User: The target is 7,8-dihydroneopterin aldolase from Bacteroidales, an enzyme of folate synthesis, and the binder is a nanobody.

Target sequence: MKSFIHIDDIRLHACHGVLPQEQLTGNDYIINVRVGYDISRAMYTDDVADTLNYAEVYNIIKEEMNVPSKLIEHVAGRITDHLMASYADITSITLRITKLNPPMGADCNGAGVEITVTRGDA

Starting nanobody: QLQLVESGGGLVQAGGSMRLSCAASGFSNFLWRGWHRQAPGKQRELVAKIGLVTIDYDDSVKGRFTISRDNTKNTVYLQMNSLKVEDTAVYYCAADIYKGTKSSVYWGQGTQVTVSS

In silico complex, binder last:
């Protein structure tokens, strides 16, 4: 059985980017995360200790989003590193970070990055 | 518990190369591993660190130093090329690990690197 824990459409404000406006006033972001984690034990035991706490996952994402980077690619890397280090039983992470109303002169809702990392990838 | 075994270091002429190694035992799930260095009379400063997917270098070493890892040996390496006298310092291996939601940084004993002109 493959199982995943996910948090959809996390809304956060953050100051990532290379432009002074982005660093000073920031942008709104939407983050989606999907974490590979074996929930089969929790399915049987109904015990919170047997599953991944998505509130803690959210807090890690929030913490890393509060530390500015020039590139959202780097932020995605930091979030991934943090989650994988905090929970040895995470098998994979799919993470999507979208900057809303990006300062690029395009008529679009957002632009961003999506990464998938499996434990064991170097 | 977590043990960091450092190797490498010593004396090298300016322009030369050297590789530092840091083998970890007792733990294998790291936020990051890397090196800091401390020159006489200066504060300890980051040199390089490597996570699962991120790598960060101090600006003073970019293009000259390369951090890498061998997960089968639970070891990280710092390849130092084009060494300068200013790189002379004690180099400390460091590892940051989580227990639950709290991280702790563990330090090696330090390895002297001396670059002579």
């Amino acid at each position: 059985m493959k199982s995943f824990i996910h948090i959809d459409d996390i809304r956060l404000h953050a100051c990532h980017g290379v432009l002074p406006q982005e660093q000073l006033t920031g942008n709104d972001y939407i983050i989606n995360v999907r974490v590979g984690y074996d929930i089969s034990r929790a399915m049987y035991t109904d015990d919170v200790a047997d599953t991944l706490n998505y509130a803690e996952v959210y807090n890690i994402i929030k913490e890393e989003m509060n530390v500015p980077s020039k590139l959202i690619e780097h932020v995605a890397g930091r979030i991934t590193d943090h989650l994988m280090a905090s929970y040895a039983d995470i098998t994979s992470i799919t993470l999507r970070i979208t900057k809303l109303n990006p300062p690029m002169g395009a008529d679009c809702n957002g632009a961003g990055v999506e990464i998938t990392v499996t434990r064991g990838d170097a | 518990q977590l043990q960091l075994v450092e190797s490498g270091g010593g004396l090298v002429q300016a322009g030369g190369s050297m590789r530092l190694s840091c083998a970890a035992s007792g733990f294998s799930n790291f936020l990051w591993r890397g090196w800091h260095r401390q020159a006489p009379g200066k504060q300890r400063e980051l040199v390089a660190k490597i996570g699962l997917v991120t790598i960060d270098y101090d600006d003073s070493v970019k293009g000259r130093f390369t951090i890498s890892r061998d997960n089968t040996k639970n070891t990280v390496y710092l390849q130092m090329n084009s060494l300068k006298v200013e790189d002379t310092a004690v180099y400390y291996c460091a590892a940051d690990i989580y227990k639950g939601t709290k991280s702790s940084v563990y330090w090696g004993q330090g390895t002297q690197v001396t670059v002579s002109s």

Where does the nanobody sit?

Expert: It lies along the target helix running from His74 to Ser86 and reaches the nearby Val117 and Arg119. Numbering is sequential along each chain and follows no antibody scheme. All structures and binding effects here are computed, and none is measured.

User: What does threonine 54 to arginine do?

Expert: The binder's Thr54, in CDR2, rests against target Gly77, Arg78 and Asp81, hydrogen bonding to Asp81 through both backbone and side chain. With arginine, predicted binding is much weaker, and no reliable pose emerges. The long side chain probably cannot reproduce threonine's close fit against the helix.

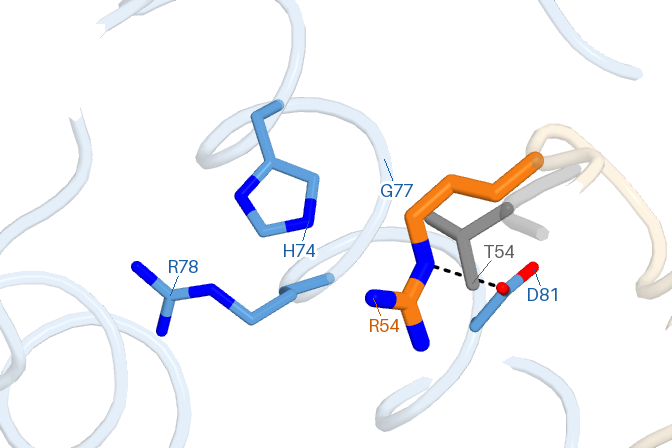
Threonine 54 to arginine, with the old side chain gray, the new one orange, and target His74, Gly77, Arg78 and Asp81 blue. In every panel, a dashed line is a polar contact in that particular model; the discussion ignores those that don't recur across predictions.

User: What about phenylalanine 30 to leucine, leucine 31 to tryptophan and leucine 52 to phenylalanine?

Expert: In CDR1, Phe30 grazes target Ala85, and Leu31 lies against target Asp81, His82 and Ala85. In CDR2, Leu52 contacts target Met84 and Val117 while its backbone bonds to Asp81. This variant is a poorer predicted binder than the start. Its placement is uncertain, but the larger rings at 31 and 52 may crowd the interface.

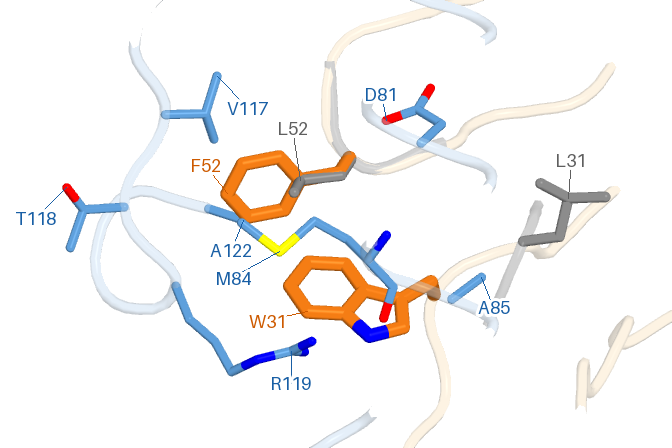
Leucine 31 to tryptophan and leucine 52 to phenylalanine, near target Asp81, Met84, Ala85 and Val117.

User: And arginine 33 to methionine, with leucine 52 to phenylalanine and threonine 54 to arginine?

Expert: Arg33 in CDR1 has no stable contact, whereas the binder's Leu52 and Thr54 both bond to target Asp81. The combination is predicted to weaken binding and has no dependable pose. Disruption of CDR2 is a plausible cause.

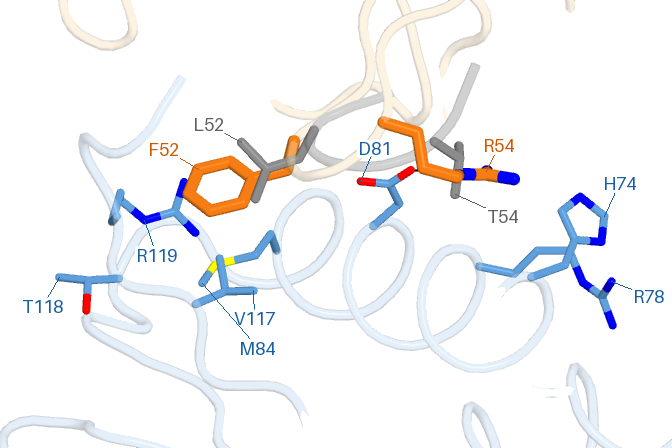
Leucine 52 to phenylalanine and threonine 54 to arginine, near target His74, Arg78, Asp81 and Met84.

User: Suppose those same CDR2 substitutions come with phenylalanine 30 to tyrosine?

Expert: The binder's Phe30 only brushes target Ala85. Predicted binding is again weaker than the start's, with the pose unresolved. The contacts don't explain why either combination loses less than arginine 54 alone.

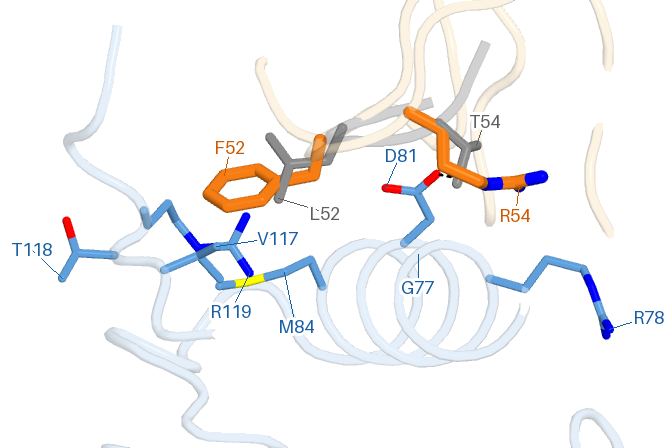
Leucine 52 to phenylalanine and threonine 54 to arginine, beside target Gly77, Asp81, Met84 and Val117.

User: What happens with asparagine 29 to valine and glycine 51 to histidine?

Expert: Asn29 in CDR1 hydrogen bonds to target Arg119 and the backbone of Met84 and Ala85. Gly51 in CDR2 skims target Asp81. This variant is expected to be a much weaker binder, and it cannot be placed reliably. Valine's side chain cannot hydrogen bond, and histidine needs more room than glycine, so either could be responsible.

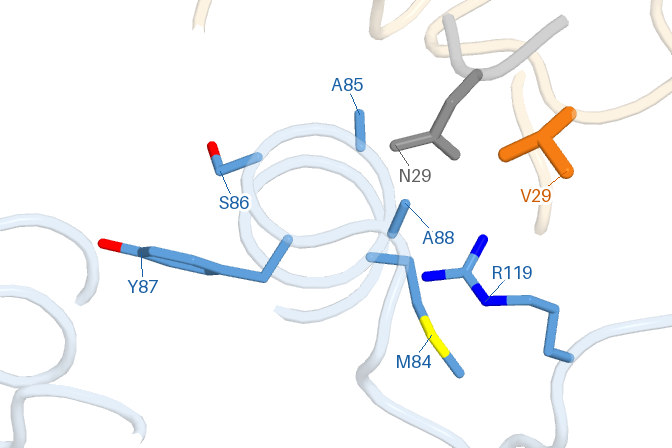
Asparagine 29 to valine, with target Met84, Ala85 and Arg119.

User: How about phenylalanine 30 to threonine, tyrosine 98 to asparagine and glycine 100 to threonine?

Expert: Tyr98 in CDR3 lies across target His82, Ala85 and Ser86 and hydrogen bonds to His82. The binder's Phe30 and Gly100 graze target Ala85 and Ser86, respectively. Predicted binding is about unchanged, and the start remains the best design so far. The new residues touch only lightly, and the binder's Asn29 loses its bonds to target Ala85 and Arg119. The tyrosine's contacts may be worth less than they appear.

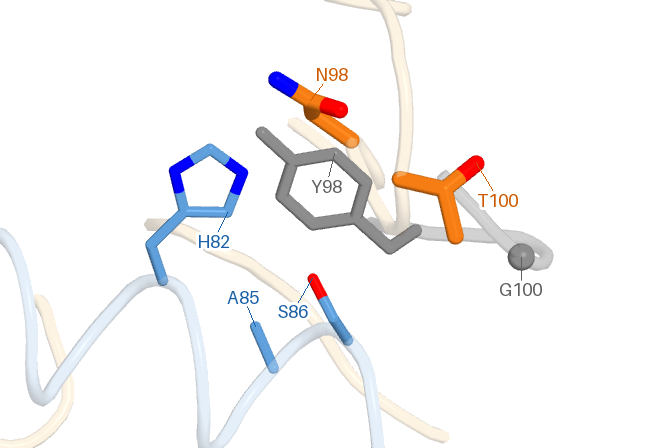
Tyrosine 98 to asparagine and glycine 100 to threonine, facing target His82, Ala85 and Ser86.

User: What about tryptophan 32 to lysine with serine 103 to lysine?

Expert: Neither Trp32 in CDR1 nor Ser103 in CDR3 touches the target consistently. The pair is predicted to strengthen binding, making this the best design so far. The pose shifts, and Lys32 meets target Asp81, while Lys103 has no lasting contact. The binder's Phe30 now meets target Arg119, its Thr101 reaches target Asn59, and its Gly100 backbone bonds to target His82, although its Asn29 loses its hydrogen bonds. Positive charge may suit the acidic residues nearby, but neither substitution is tested alone.

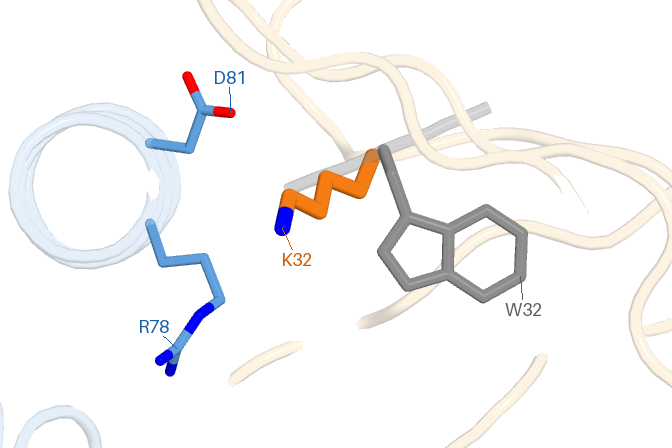
Tryptophan 32 to lysine, near target Arg78 and Asp81.

User: On that design, what do threonine 54 to tyrosine and tyrosine 98 to glutamine do?

Expert: Here the binder's Thr54 touches target Gly77 and bonds to Asp81, and its Tyr98 leans on target His82 and Ala85. The variant is a much poorer predicted binder, without a trustworthy pose. A ring at 54 probably fits badly so close to the helix.

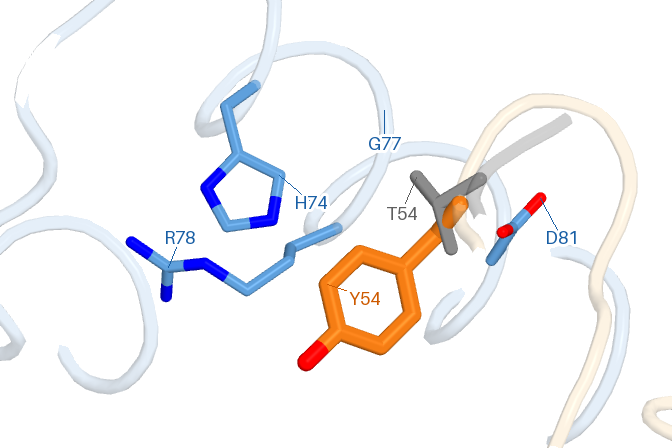
Threonine 54 to tyrosine, beside target Gly77, Arg78 and Asp81.

User: And isoleucine 55 to tyrosine with tyrosine 98 to aspartate?

Expert: Ile55 in CDR2 makes no regular contact, while the binder's Tyr98 meets target His82 and Ala85. These substitutions are predicted to impair binding greatly, leaving no clear pose. Added bulk might distort CDR2, or negative charge might be unwelcome at 98.

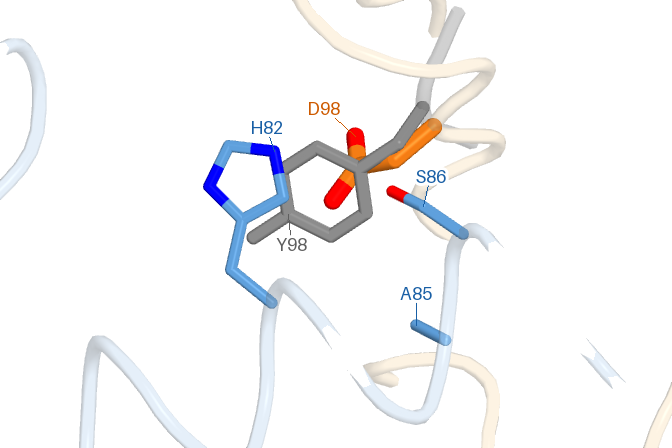
Tyrosine 98 to aspartate, facing target His82, Ala85 and Ser86.

User: What of leucine 52 to tyrosine, tyrosine 98 to serine and glycine 100 to alanine?

Expert: The binder's Leu52 nestles against target Met84, Val117 and Ala122, and its Tyr98 and Gly100 both engage target His82. Predicted binding is weaker. Tyr52 adds hydrogen bonds to the target backbone at Thr118 and Gly120, Ala100 adds a backbone bond to target Ser86, and the binder's Lys103 forms a salt bridge with target Glu63. However, Ser98 makes little contact, and the binder's Thr101 leaves Glu63. New polar bonds may not repay the cost of displacing water.

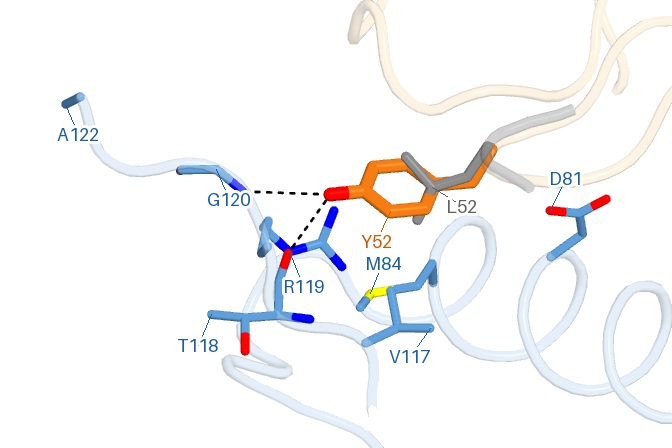
Leucine 52 to tyrosine, among target Met84, Val117, Thr118 and Gly120.

User: What does threonine 54 to serine do alone?

Expert: The binder's Thr54 sits on target Gly77 and bonds to Asp81. With serine, the design is expected to be a much weaker binder, and its pose is uncertain. Serine keeps the hydroxyl but lacks the methyl group, which suggests that the methyl fills space or orients the hydroxyl toward Asp81.

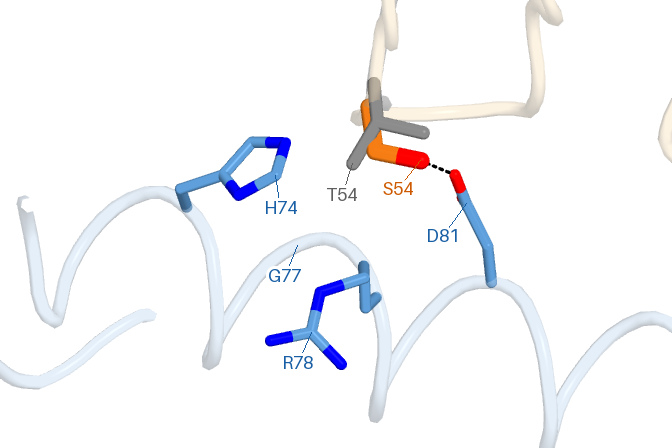
Threonine 54 to serine, beside target Gly77, Arg78 and Asp81.

User: And threonine 54 to tyrosine alone?

Expert: The same contacts with target Gly77 and Asp81 are involved. Predicted binding is much weaker, with no settled pose. This substitution could therefore account for the earlier loss alongside glutamine 98, probably because its hydroxyl sits too far out on a bulky ring.

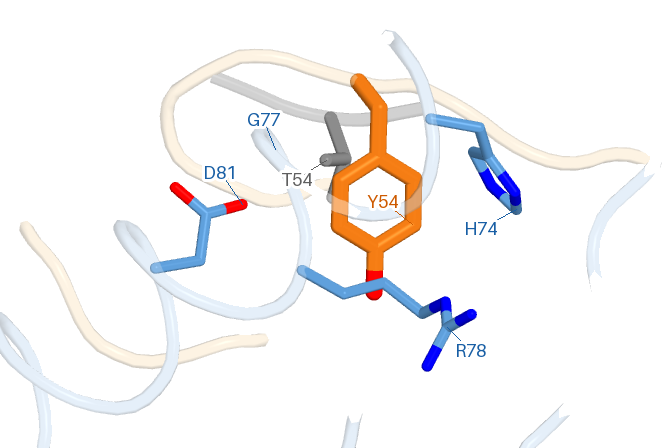
Threonine 54 to tyrosine, with target His74, Gly77, Arg78 and Asp81.

User: How about leucine 52 to isoleucine with threonine 54 to aspartate?

Expert: Both original residues bond to target Asp81, and the leucine also covers target Met84, Val117 and Ala122. This is a much poorer predicted binder that lacks a reliable placement. Aspartate may be repelled by Asp81, though isoleucine's branching could also contribute.

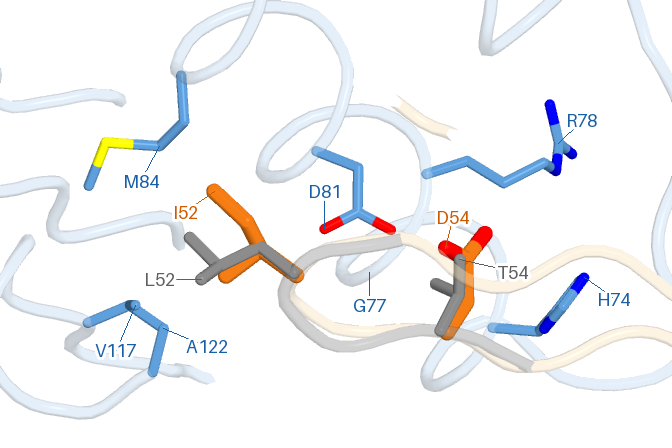
Leucine 52 to isoleucine and threonine 54 to aspartate, laid onto the earlier design's pose near target Gly77, Asp81, Met84 and Val117.

User: What about phenylalanine 30 to tyrosine, threonine 54 to arginine and tyrosine 98 to alanine?

Expert: The binder's Phe30 rests on target Arg119, its Thr54 on Gly77 and Asp81, and its Tyr98 on His82 and Ala85. The set is predicted to weaken binding greatly, and no pose is convincing. Arginine 54 is the likeliest cause, given its effect alone on the start.

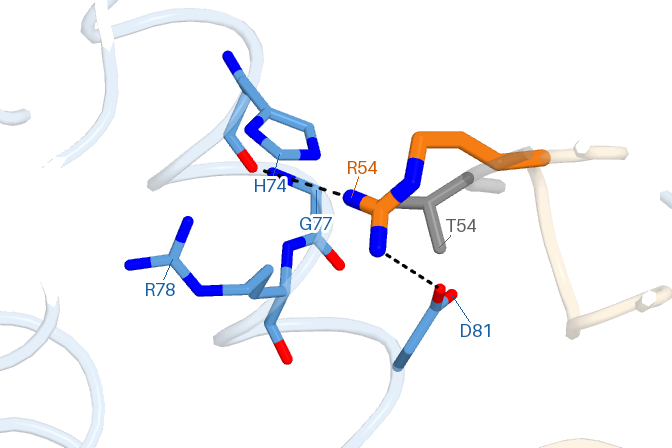
Threonine 54 to arginine, near target Gly77, Arg78 and Asp81.

User: And isoleucine 55 to leucine with threonine 101 to tyrosine?

Expert: The binder's Ile55 has no consistent partner, while Thr101 in CDR3 contacts target Asn59, Ile60 and Glu63. Predicted binding is weaker. Leu55 grazes target His74, and Tyr101 keeps Asn59 and Ile60 but loses Glu63. The ring may fit this neighbouring helix less well.

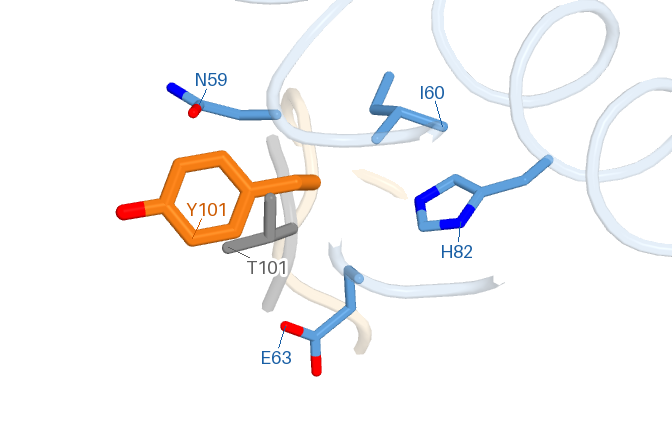
Threonine 101 to tyrosine, near target Asn59, Ile60 and Glu63.

User: What does tyrosine 98 to alanine do alone?

Expert: The binder's Tyr98 leans on target His82 and Ala85. With alanine, predicted binding is much stronger, and this becomes the best design so far. Ala98 makes only slight contact, but the binder's Asn29 regains its bonds to target Met84, Ala85 and Arg119. The binder's Phe30, Lys32 and Thr101 ease off target Arg119, Asp81 and Glu63, respectively. Removing the ring may let CDR1 settle better, a benefit that other substitutions could have masked in earlier variants at 98.

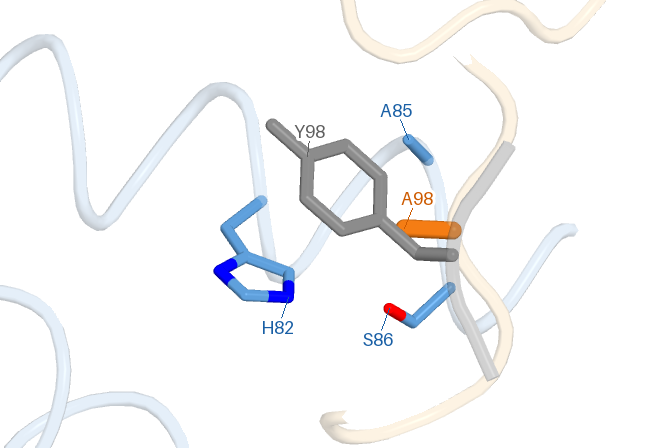
Tyrosine 98 to alanine, facing target His82, Ala85 and Ser86.

User: From there, what about lysine 32 to tryptophan, aspartate 96 to alanine and lysine 99 to arginine?

Expert: The binder's Lys32 now just skims target Asp81. In CDR3, Asp96 has no stable contact and Lys99 brushes target Ser86. The combination is predicted to improve binding and becomes the best design so far. Trp32 and Ala96 have no persistent partners, and Arg99 still brushes Ser86, so the contacts don't explain the gain.

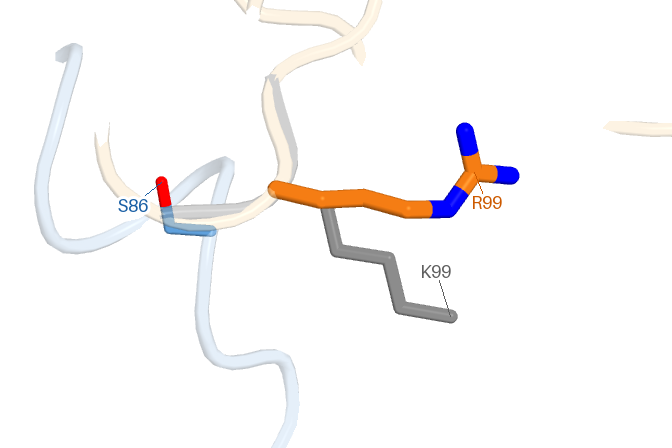
Lysine 99 to arginine, near target Ser86.

User: What happens with leucine 31 to tyrosine and glycine 100 to threonine?

Expert: The binder's Leu31 lies on target Asp81, His82 and Ala85, and its Gly100 backbone bonds to target His82 and Ser86. The variant is a poorer predicted binder. Those contacts persist, Tyr31 adds a hydrogen bond to target Glu64, and Thr100 reaches target Glu56. However, the binder's Lys103 loses its salt bridge to Glu64, perhaps because the tyrosine competes for it.

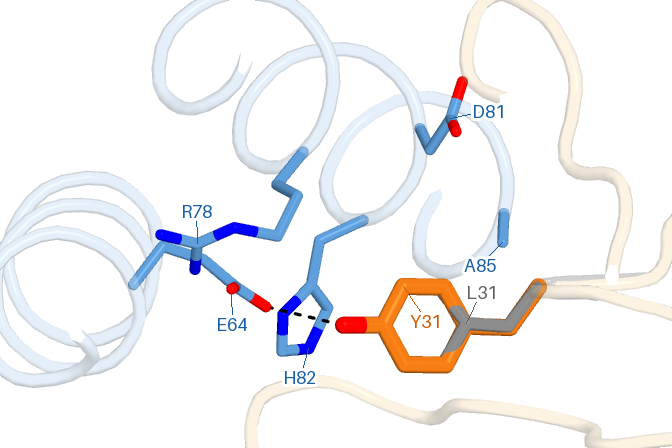
Leucine 31 to tyrosine, among target Glu64, Asp81, His82 and Ala85.

User: Which design comes out best overall?

Expert: It is the one carrying aspartate 96 to alanine, tyrosine 98 to alanine, lysine 99 to arginine and serine 103 to lysine, with the original Trp32 restored. Its predicted binding is much stronger than the start's, and its interface is modelled with confidence.

Final nanobody: QLQLVESGGGLVQAGGSMRLSCAASGFSNFLWRGWHRQAPGKQRELVAKIGLVTIDYDDSVKGRFTISRDNTKNTVYLQMNSLKVEDTAVYYCAAAIARGTKKSVYWGQGTQVTVSS

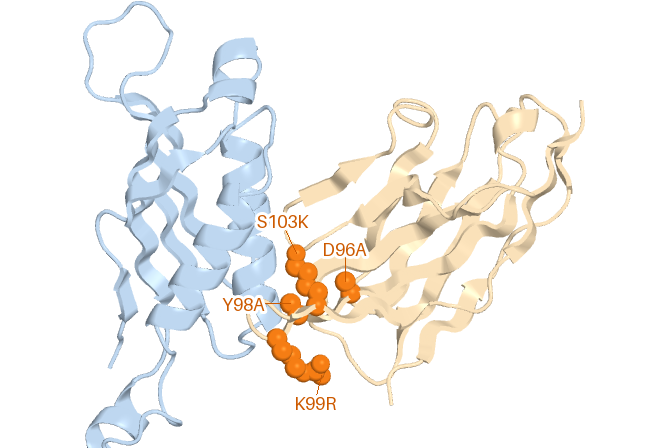
The whole final complex, with the target pale blue, the binder pale orange and side chains that differ from the start as orange spheres.

User: So what does this target want from a binder?

Expert: The predictions favor a CDR2 whose backbone at Leu52, Val53 and Thr54 hydrogen bonds to target Asp81. They prefer threonine at 54, where even serine fares badly. Leucines at binder positions 31 and 52 cover the surface around target Ala85 and Met84, and the binder's polar Asn29 bonds to the end of that helix and to target Arg119, though these positions change only in combinations.

In CDR3, the predictions favor a small alanine at 98. The best design also has Gly100 bonding through its backbone to target His82 and Ser86, a compact Thr101 against target Asn59 and Ile60, and a positive Lys103 paired with target Glu63 and Glu64.

They argue against replacing the binder's Thr54 and, less firmly, against aromatic rings at 31, 52 and 101, even where a ring brings extra hydrogen bonds.